Designing a nanobody against RsfS

The target is the ribosomal silencing factor RsfS from Coxiellaceae: MMSNALVKIIINTMRKHDGLRINNFNTTILSTLADYIIICSAVSERHASTLANKIVWQMKQCGTLCFSVEGNAKSGWILIDFLDIIVHIMLPDVRNFYNLEELWSM

The starting nanobody, numbered sequentially like the target, is: QVQLVESGGGSVQAGGSLRLSCAASGNTFSIRQMGWFRQGPGKEREGVASILLLYSRPYYTDSVKGRFTISQDNAKNTIYLQMNSLKPEDTAMYFCAGSRKLQGDPLLAGDMDYWGRGTQVTVSS

This is the structural model for those sequences.
Amino acid sequence: MMSNALVKIIINTMRKHDGLRINNFNTTILSTLADYIIICSAVSERHASTLANKIVWQMKQCGTLCFSVEGNAKSGWILIDFLDIIVHIMLPDVRNFYNLEELWSM
Amino acid sequence: QVQLVESGGGSVQAGGSLRLSCAASGNTFSIRQMGWFRQGPGKEREGVASILLLYSRPYYTDSVKGRFTISQDNAKNTIYLQMNSLKPEDTAMYFCAGSRKLQGDPLLAGDMDYWGRGTQVTVSS
Repeated sequence: MMSNALVKIIINTMRKHDGLRINNFNTTILSTLADYIIICSAVSERHASTLANKIVWQMKQCGTLCFSVEGNAKSGWILIDFLDIIVHIMLPDVRNFYNLEELWSM
Repeated sequence: QVQLVESGGGSVQAGGSLRLSCAASGNTFSIRQMGWFRQGPGKEREGVASILLLYSRPYYTDSVKGRFTISQDNAKNTIYLQMNSLKPEDTAMYFCAGSRKLQGDPLLAGDMDYWGRGTQVTVSS
């Protein structure tokens, strides 16, 4: 399945499970690390864990296994590495502090 | 097991510059964030600068913004702290630290997993 189609699946899963402030960035030109980066906010540690689990499960149903899951809900930051796609799930305060989106703003 | 070794400390006049280095060795693949912390006489250790290694994204405490620059060289597993426009209040023992976890606040010493032995920086007026 093409990475662009997988990005849509991830975004739809985030929407379905109440992920907030969903952004995605095509980084194919800007980075050799990944082709796409997707970020959303969760309202709580439990919500962040739920979002992560739903995304990993849904991608598995599409035949895509994650390479790794980093961080945890207690730190307010979960990273899911699908190699070509990196997913960030962050509590609002942690997201605002790190301001990762500035890296890909043009 | 990870070992952090700092270098580049010394004595300098106010307004001068120093460059600190921190070489990481061992199982460095597990490190997600690295940073510089400092401890002045009779004070608690405080965060100075930190870098999110995945994106080479730096963060600074307010008192050093515009004067200090953190950077990384992944080929050498090394981070640097370029310190310009040094002031006497920058005098401290400087420690390199690393974390295996994505931190909620990268400038808090809290849950850093690895620490170097430190290198002294002394700024005279």

All structures and outcomes here come from computation, not from experiment.

The starting design is our reference until a variant outranks it. Its L102 rests on target W77 and L79, and its P106 on target F97 and Y98. What does L102F/P106E do?

Prediction: The variant ranks far lower, with no reliable binding pose. Extra bulk at 102 or a charge against the aromatic pair could be responsible.

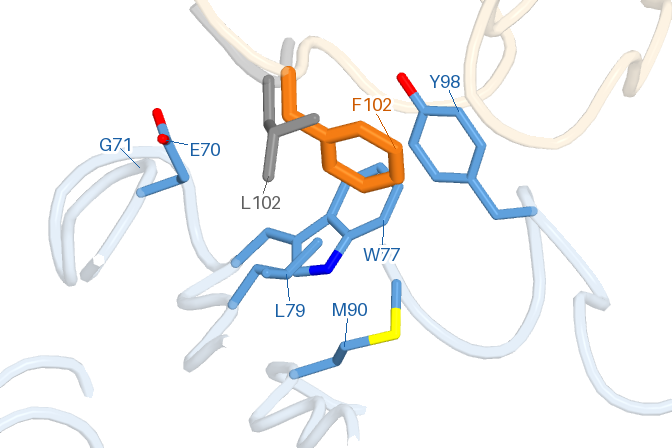
L102F overlaid on the reference pose near target W77 and L79, with old side chains gray, new ones orange and target residues blue. Each close-up shows one of several predicted models, with close polar atoms joined by dashes; a bond that most other predictions lack is treated as absent in the text.

Binder L54 touches target L33, while Y55 hydrogen-bonds to target H88 amid L33, I37, L100, L103 and W104. How does L54F/Y55W fare?

Prediction: It is a much poorer predicted binder and finds no dependable pose. Tryptophan may overfill this pocket, and it lacks tyrosine's hydroxyl.

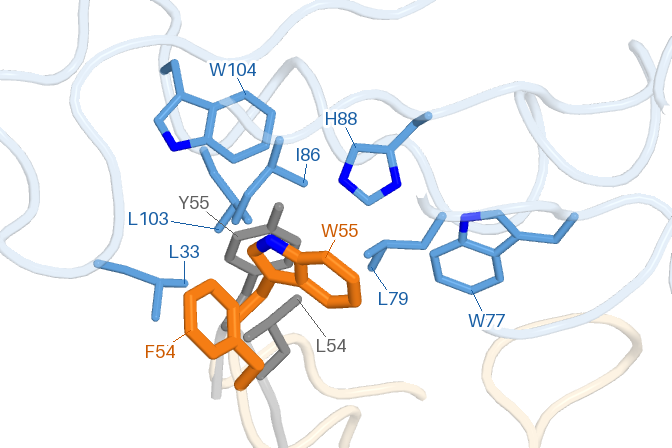
L54F/Y55W overlaid on the reference pose near target L33, H88 and W104.

What about Y55P/L102R, which changes that pocket tyrosine and the leucine on target W77 and L79?

Prediction: Affinity is expected to fall sharply, and the placement is uncertain. Proline probably leaves the pocket empty, while arginine brings charge to a greasy patch.

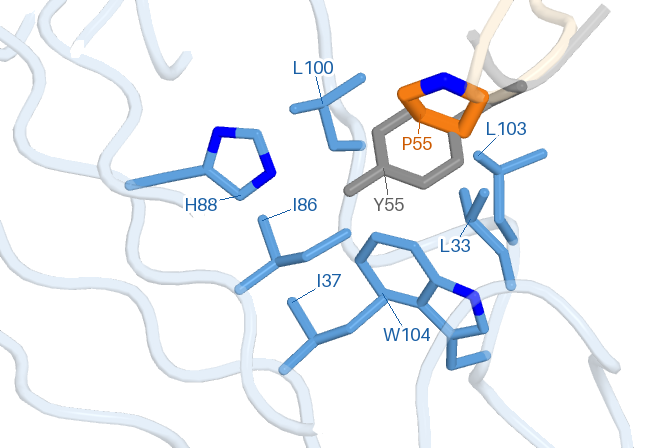
Y55P overlaid on the reference pose near target I37, H88 and W104.

Binder R32 forms a salt bridge with target E70, and Y59 lies on target Y98, hydrogen-bonding to its backbone. What follows from R32L/Y59F?

Prediction: This ranks lower, without a trustworthy pose. Neither new side chain can make its predecessor's polar bond, so either loss may matter.

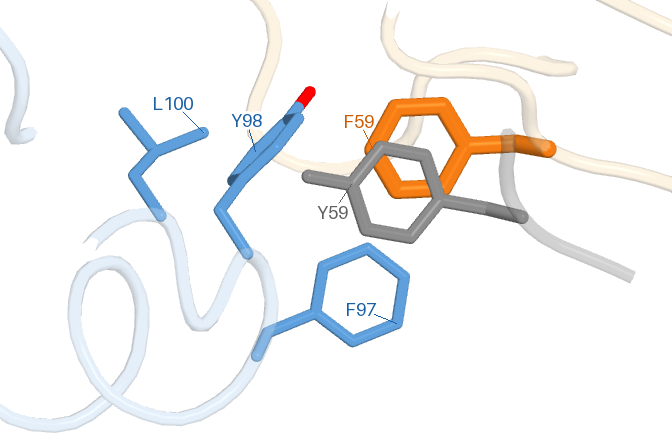
Y59F beside target F97, Y98 and L100.

Binder L54 sits against target L33, and D105 only grazes target F97 and Y98. What happens with L54R/D105N?

Prediction: The pair is expected to enhance affinity and becomes the reference. R54 forms salt bridges with target E70 and D81 and leans on L79, while binder Y59 gains contact with target F97. N105 stays peripheral, so the new charge pairing is the likelier cause.

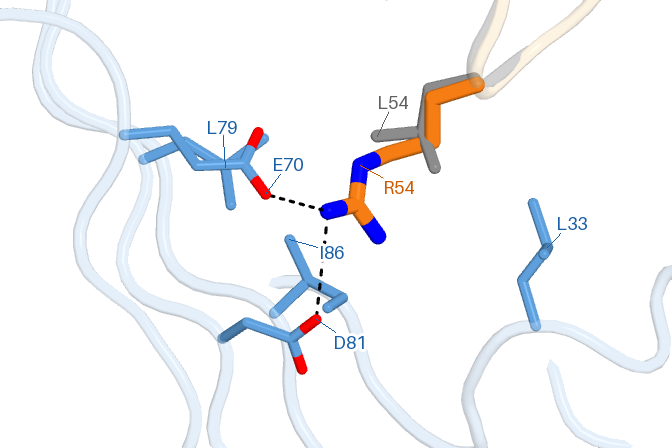
L54R among target L33, E70, L79 and D81.

Binder R32 and R54 now both pair with target E70, and R54 also with D81. Where does R32F/R54L land?

Prediction: It ranks far lower. F32 still touches target E70 and L54 returns to target L33, but those salt bridges are gone, suggesting that this acidic patch wants positive partners.

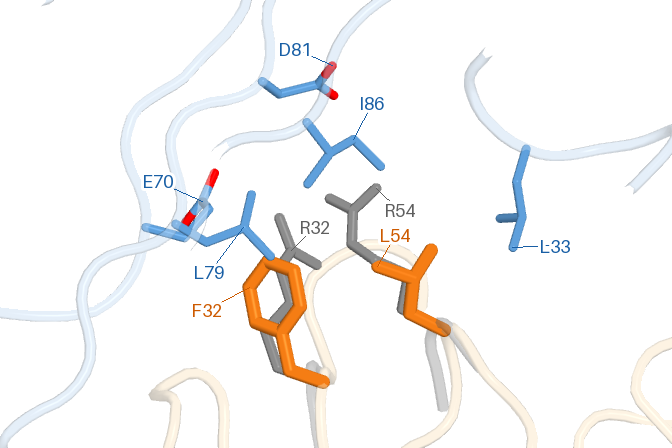
R32F/R54L near target L33, E70 and D81.

Binder L102 now contacts target E70, G71, W77 and L79, and its backbone bonds to S75. What of R32P/L102E, which also changes an arginine paired with target E70?

Prediction: This is a far poorer predicted binder, with no settled pose. Removing a positive charge and adding a negative one near target E70 plausibly creates repulsion.

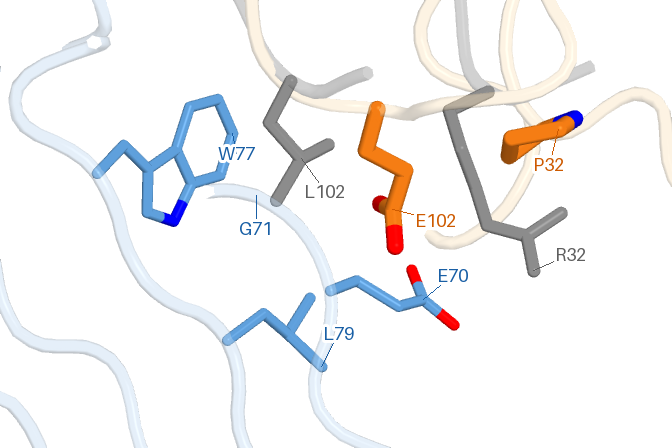
R32P/L102E near target E70, W77 and L79.

Binder Q103 bonds through its backbone to target Y98, and G104 just brushes target S75, V94 and Y98. What does Q103L/G104S bring?

Prediction: It ranks higher and is carried forward as the reference. L103 keeps the backbone bond and S104 makes the same faint contacts, so the contacts leave the gain unexplained.

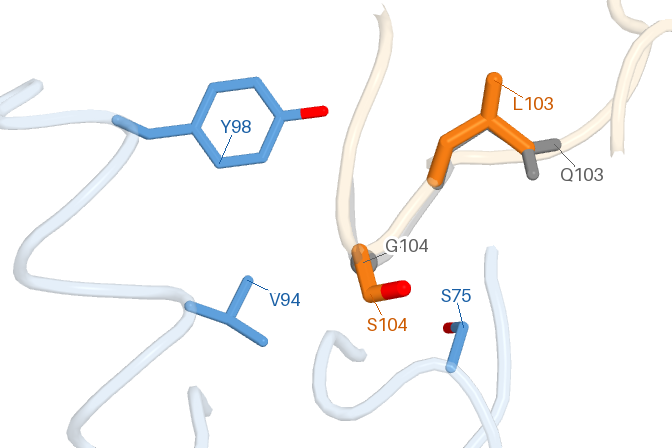
Q103L/G104S beside target S75, V94 and Y98.

Binder L52 rests on target W77, and Y55 occupies the pocket at target H88. What is the effect of L52M/Y55L?

Prediction: Affinity is expected to drop steeply, and no pose is credible. Leucine is hydrophobic, but this pocket may need tyrosine's reach and hydrogen bond as well.

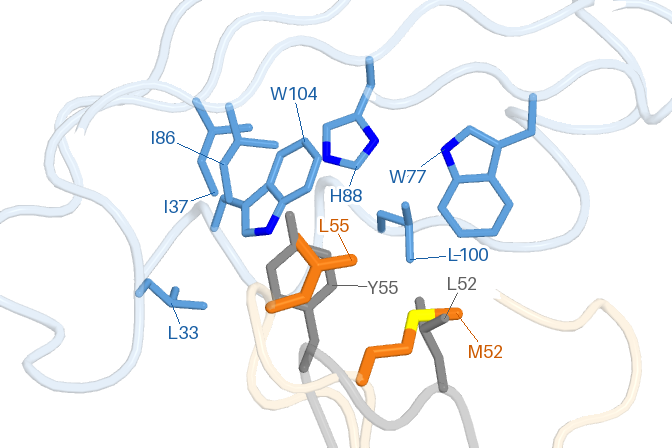
L52M/Y55L near target W77, H88 and W104.

How about L52N/S104I, changing the leucine on target W77 and the serine skimming target S75, V94 and Y98?

Prediction: The variant ranks much lower and cannot be placed reliably. Asparagine may be too polar for the tryptophan face, or isoleucine too bulky at 104.

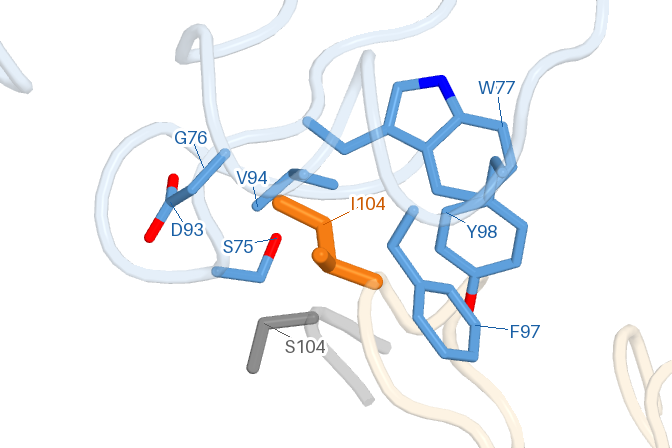
S104I overlaid on the reference pose near target S75, V94 and Y98.

Binder R57 pairs with target E102, touches target L103 and bonds to the backbone of target N99. With L52 still on target W77, what does L52F/R57K do?

Prediction: It is a better predicted binder and takes over as the reference. F52 spans target W77 and L100. K57 keeps the salt bridge, lies along target L100, E102 and L103, and bonds to the backbone of target Y98. Fuller packing from either edit could explain the gain.

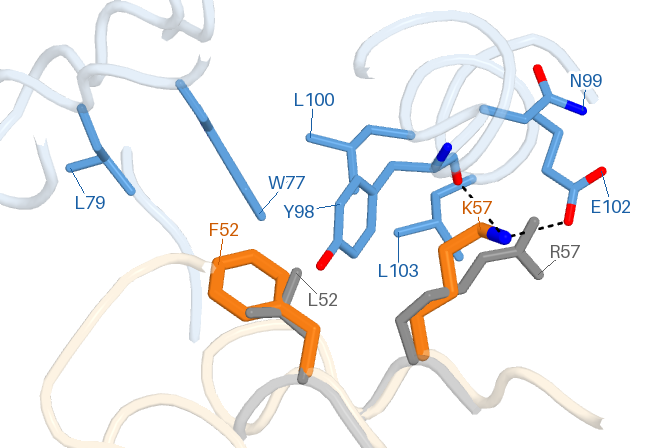
L52F/R57K near target W77, Y98, L100 and E102.

Next comes F52W/K57E, at the ring on target W77 and L100 and the lysine paired with target E102. Which way does it go?

Prediction: It ranks far lower, lacking a convincing pose. Glutamate probably repels target E102, and tryptophan may be too large.

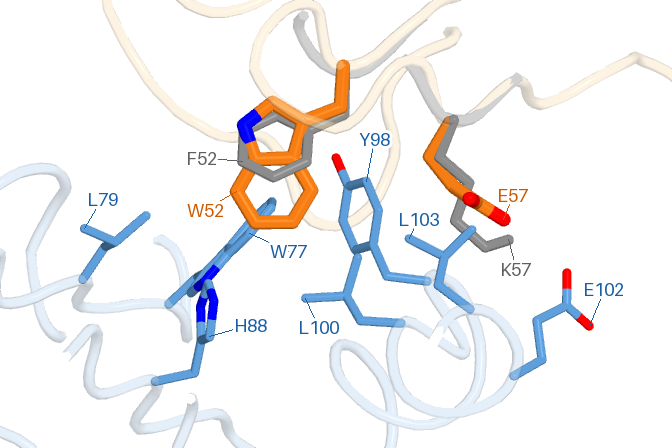
F52W/K57E overlaid on the reference pose near target W77, L100 and E102.

Binder Q33 hydrogen-bonds to target Y98, as does the backbone of binder L103. What comes of Q33M/L103V?

Prediction: Expected affinity is about unchanged, and the reference stays. M33 lies against target Y98, perhaps offsetting the lost hydrogen bond, and V103 keeps the backbone bond.

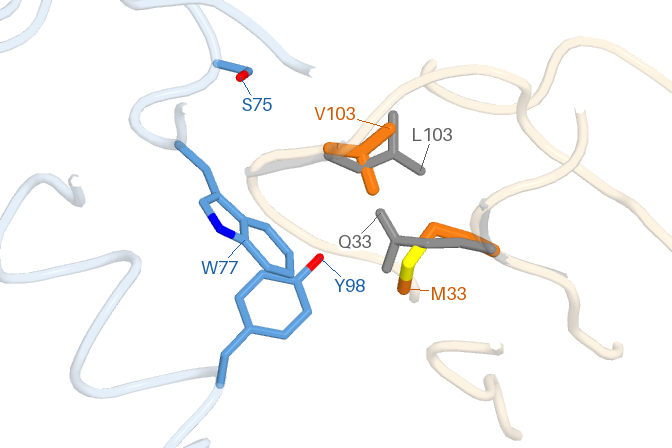
Q33M/L103V near target S75, W77 and Y98.

Binder L102 nestles by target E70, G71, W77 and L79, while binder L103 holds its backbone bond to target Y98. How does L102I/L103R compare?

Prediction: It is a much poorer predicted binder whose pose is unresolved. Isoleucine branches nearer the backbone and may fit badly, though arginine could share the blame.

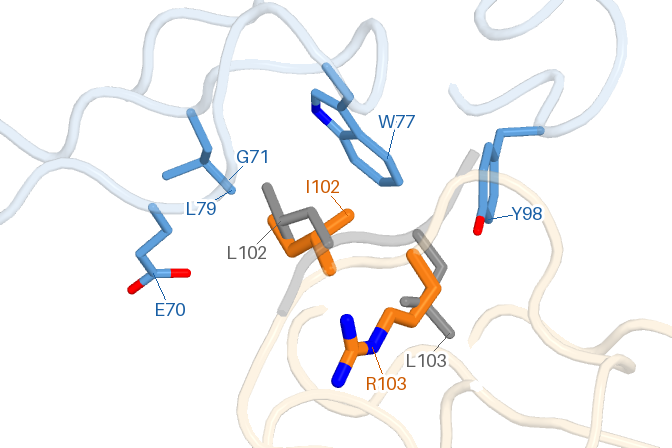
L102I/L103R near target W77, L79 and Y98.

What if Q33D/F52W replaces the glutamine bonded to target Y98 and the ring on target W77 and L100?

Prediction: This is expected to reduce affinity greatly, and no clear pose emerges. Both variants with W52 fare badly, hinting at crowding, but aspartate may also be too short to reach target Y98.

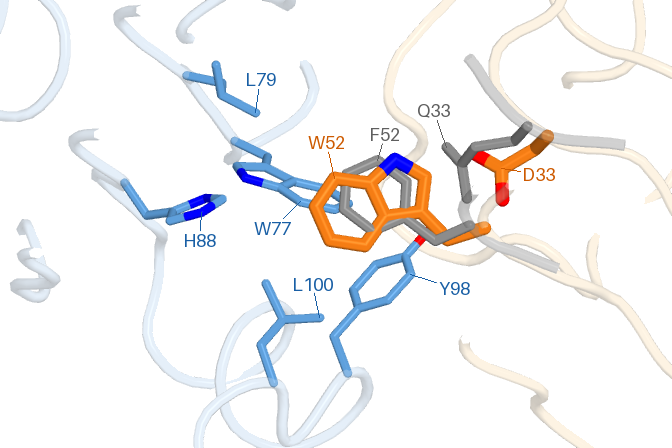
Q33D/F52W near target W77, Y98 and L100.

And Q33I/F52S, at those same contacts with target Y98, W77 and L100?

Prediction: It ranks far lower. I33 hardly reaches target Y98, S52 has no stable contact, and binder K57 no longer packs against target E102. Losing the ring probably leaves a gap.

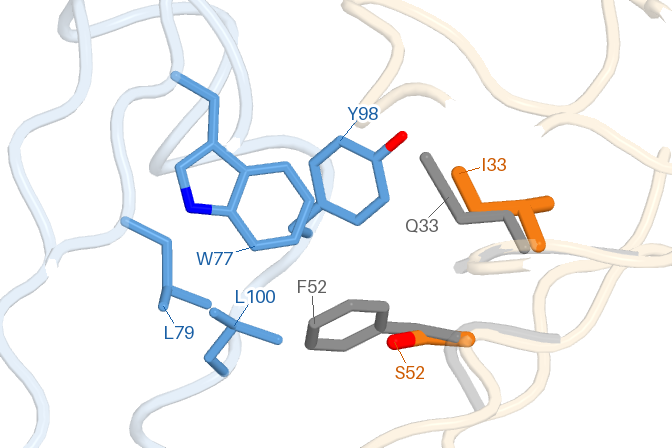
Q33I/F52S near target W77, Y98 and L100.

Binder K57 pairs with target E102, bonds to the backbone of target Y98 and touches target L100 and L103. Binder L103 also bonds to target Y98. What results from K57I/L103P?

Prediction: Expected affinity falls sharply. I57 keeps the leucine contacts but loses both polar bonds, while P103 retains its backbone bond. Binder Q33 also loses its bond to target Y98, Y55 its contact with target L103, and Y59 its contact with target F97, suggesting a wider loosening.

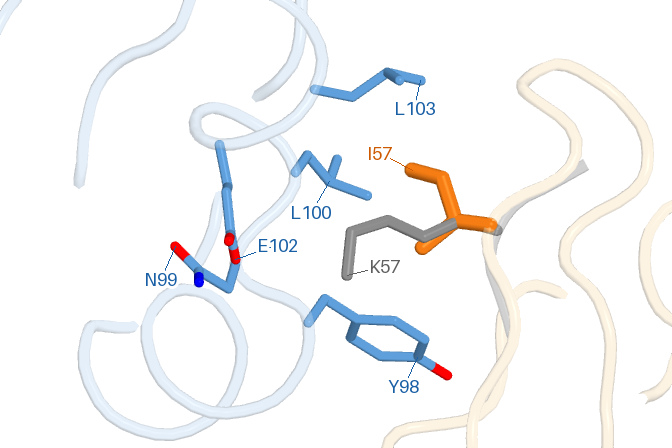
K57I near target Y98, L100, E102 and L103.

The best design combines L54R/D105N, Q103L/G104S and L52F/R57K. It ranks far higher than the start and has a confidently predicted interface: QVQLVESGGGSVQAGGSLRLSCAASGNTFSIRQMGWFRQGPGKEREGVASIFLRYSKPYYTDSVKGRFTISQDNAKNTIYLQMNSLKPEDTAMYFCAGSRKLLSNPLLAGDMDYWGRGTQVTVSS

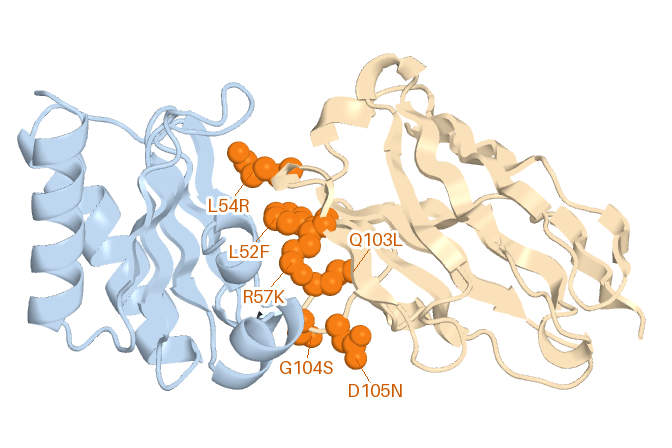
The final complex, with the target pale blue, the binder pale orange and the changed side chains as orange spheres.

What does this target want? Since edits come in pairs, each position's role is an inference. The predictions favor a hydrophobic center on the binder: tyrosine at 55 in the pocket at target H88, phenylalanine at 52 across target W77 and L100, and leucine at 102 on target W77 and L79. They favor positive charges around it, with arginines at 32 and 54 facing target E70, the latter also reaching D81, and lysine at 57 facing target E102.

Binder Y59 and P106 cover target F97 and Y98. Binder positions 33 and 103 also engage target Y98 and allow some latitude, accepting methionine and valine together, while 104 appears to suit a small side chain. The predictions argue against removing the salt bridges, placing acids near the target's glutamates, putting tryptophan or small polar residues at 52, and replacing binder Y55 or L102, even with similar side chains.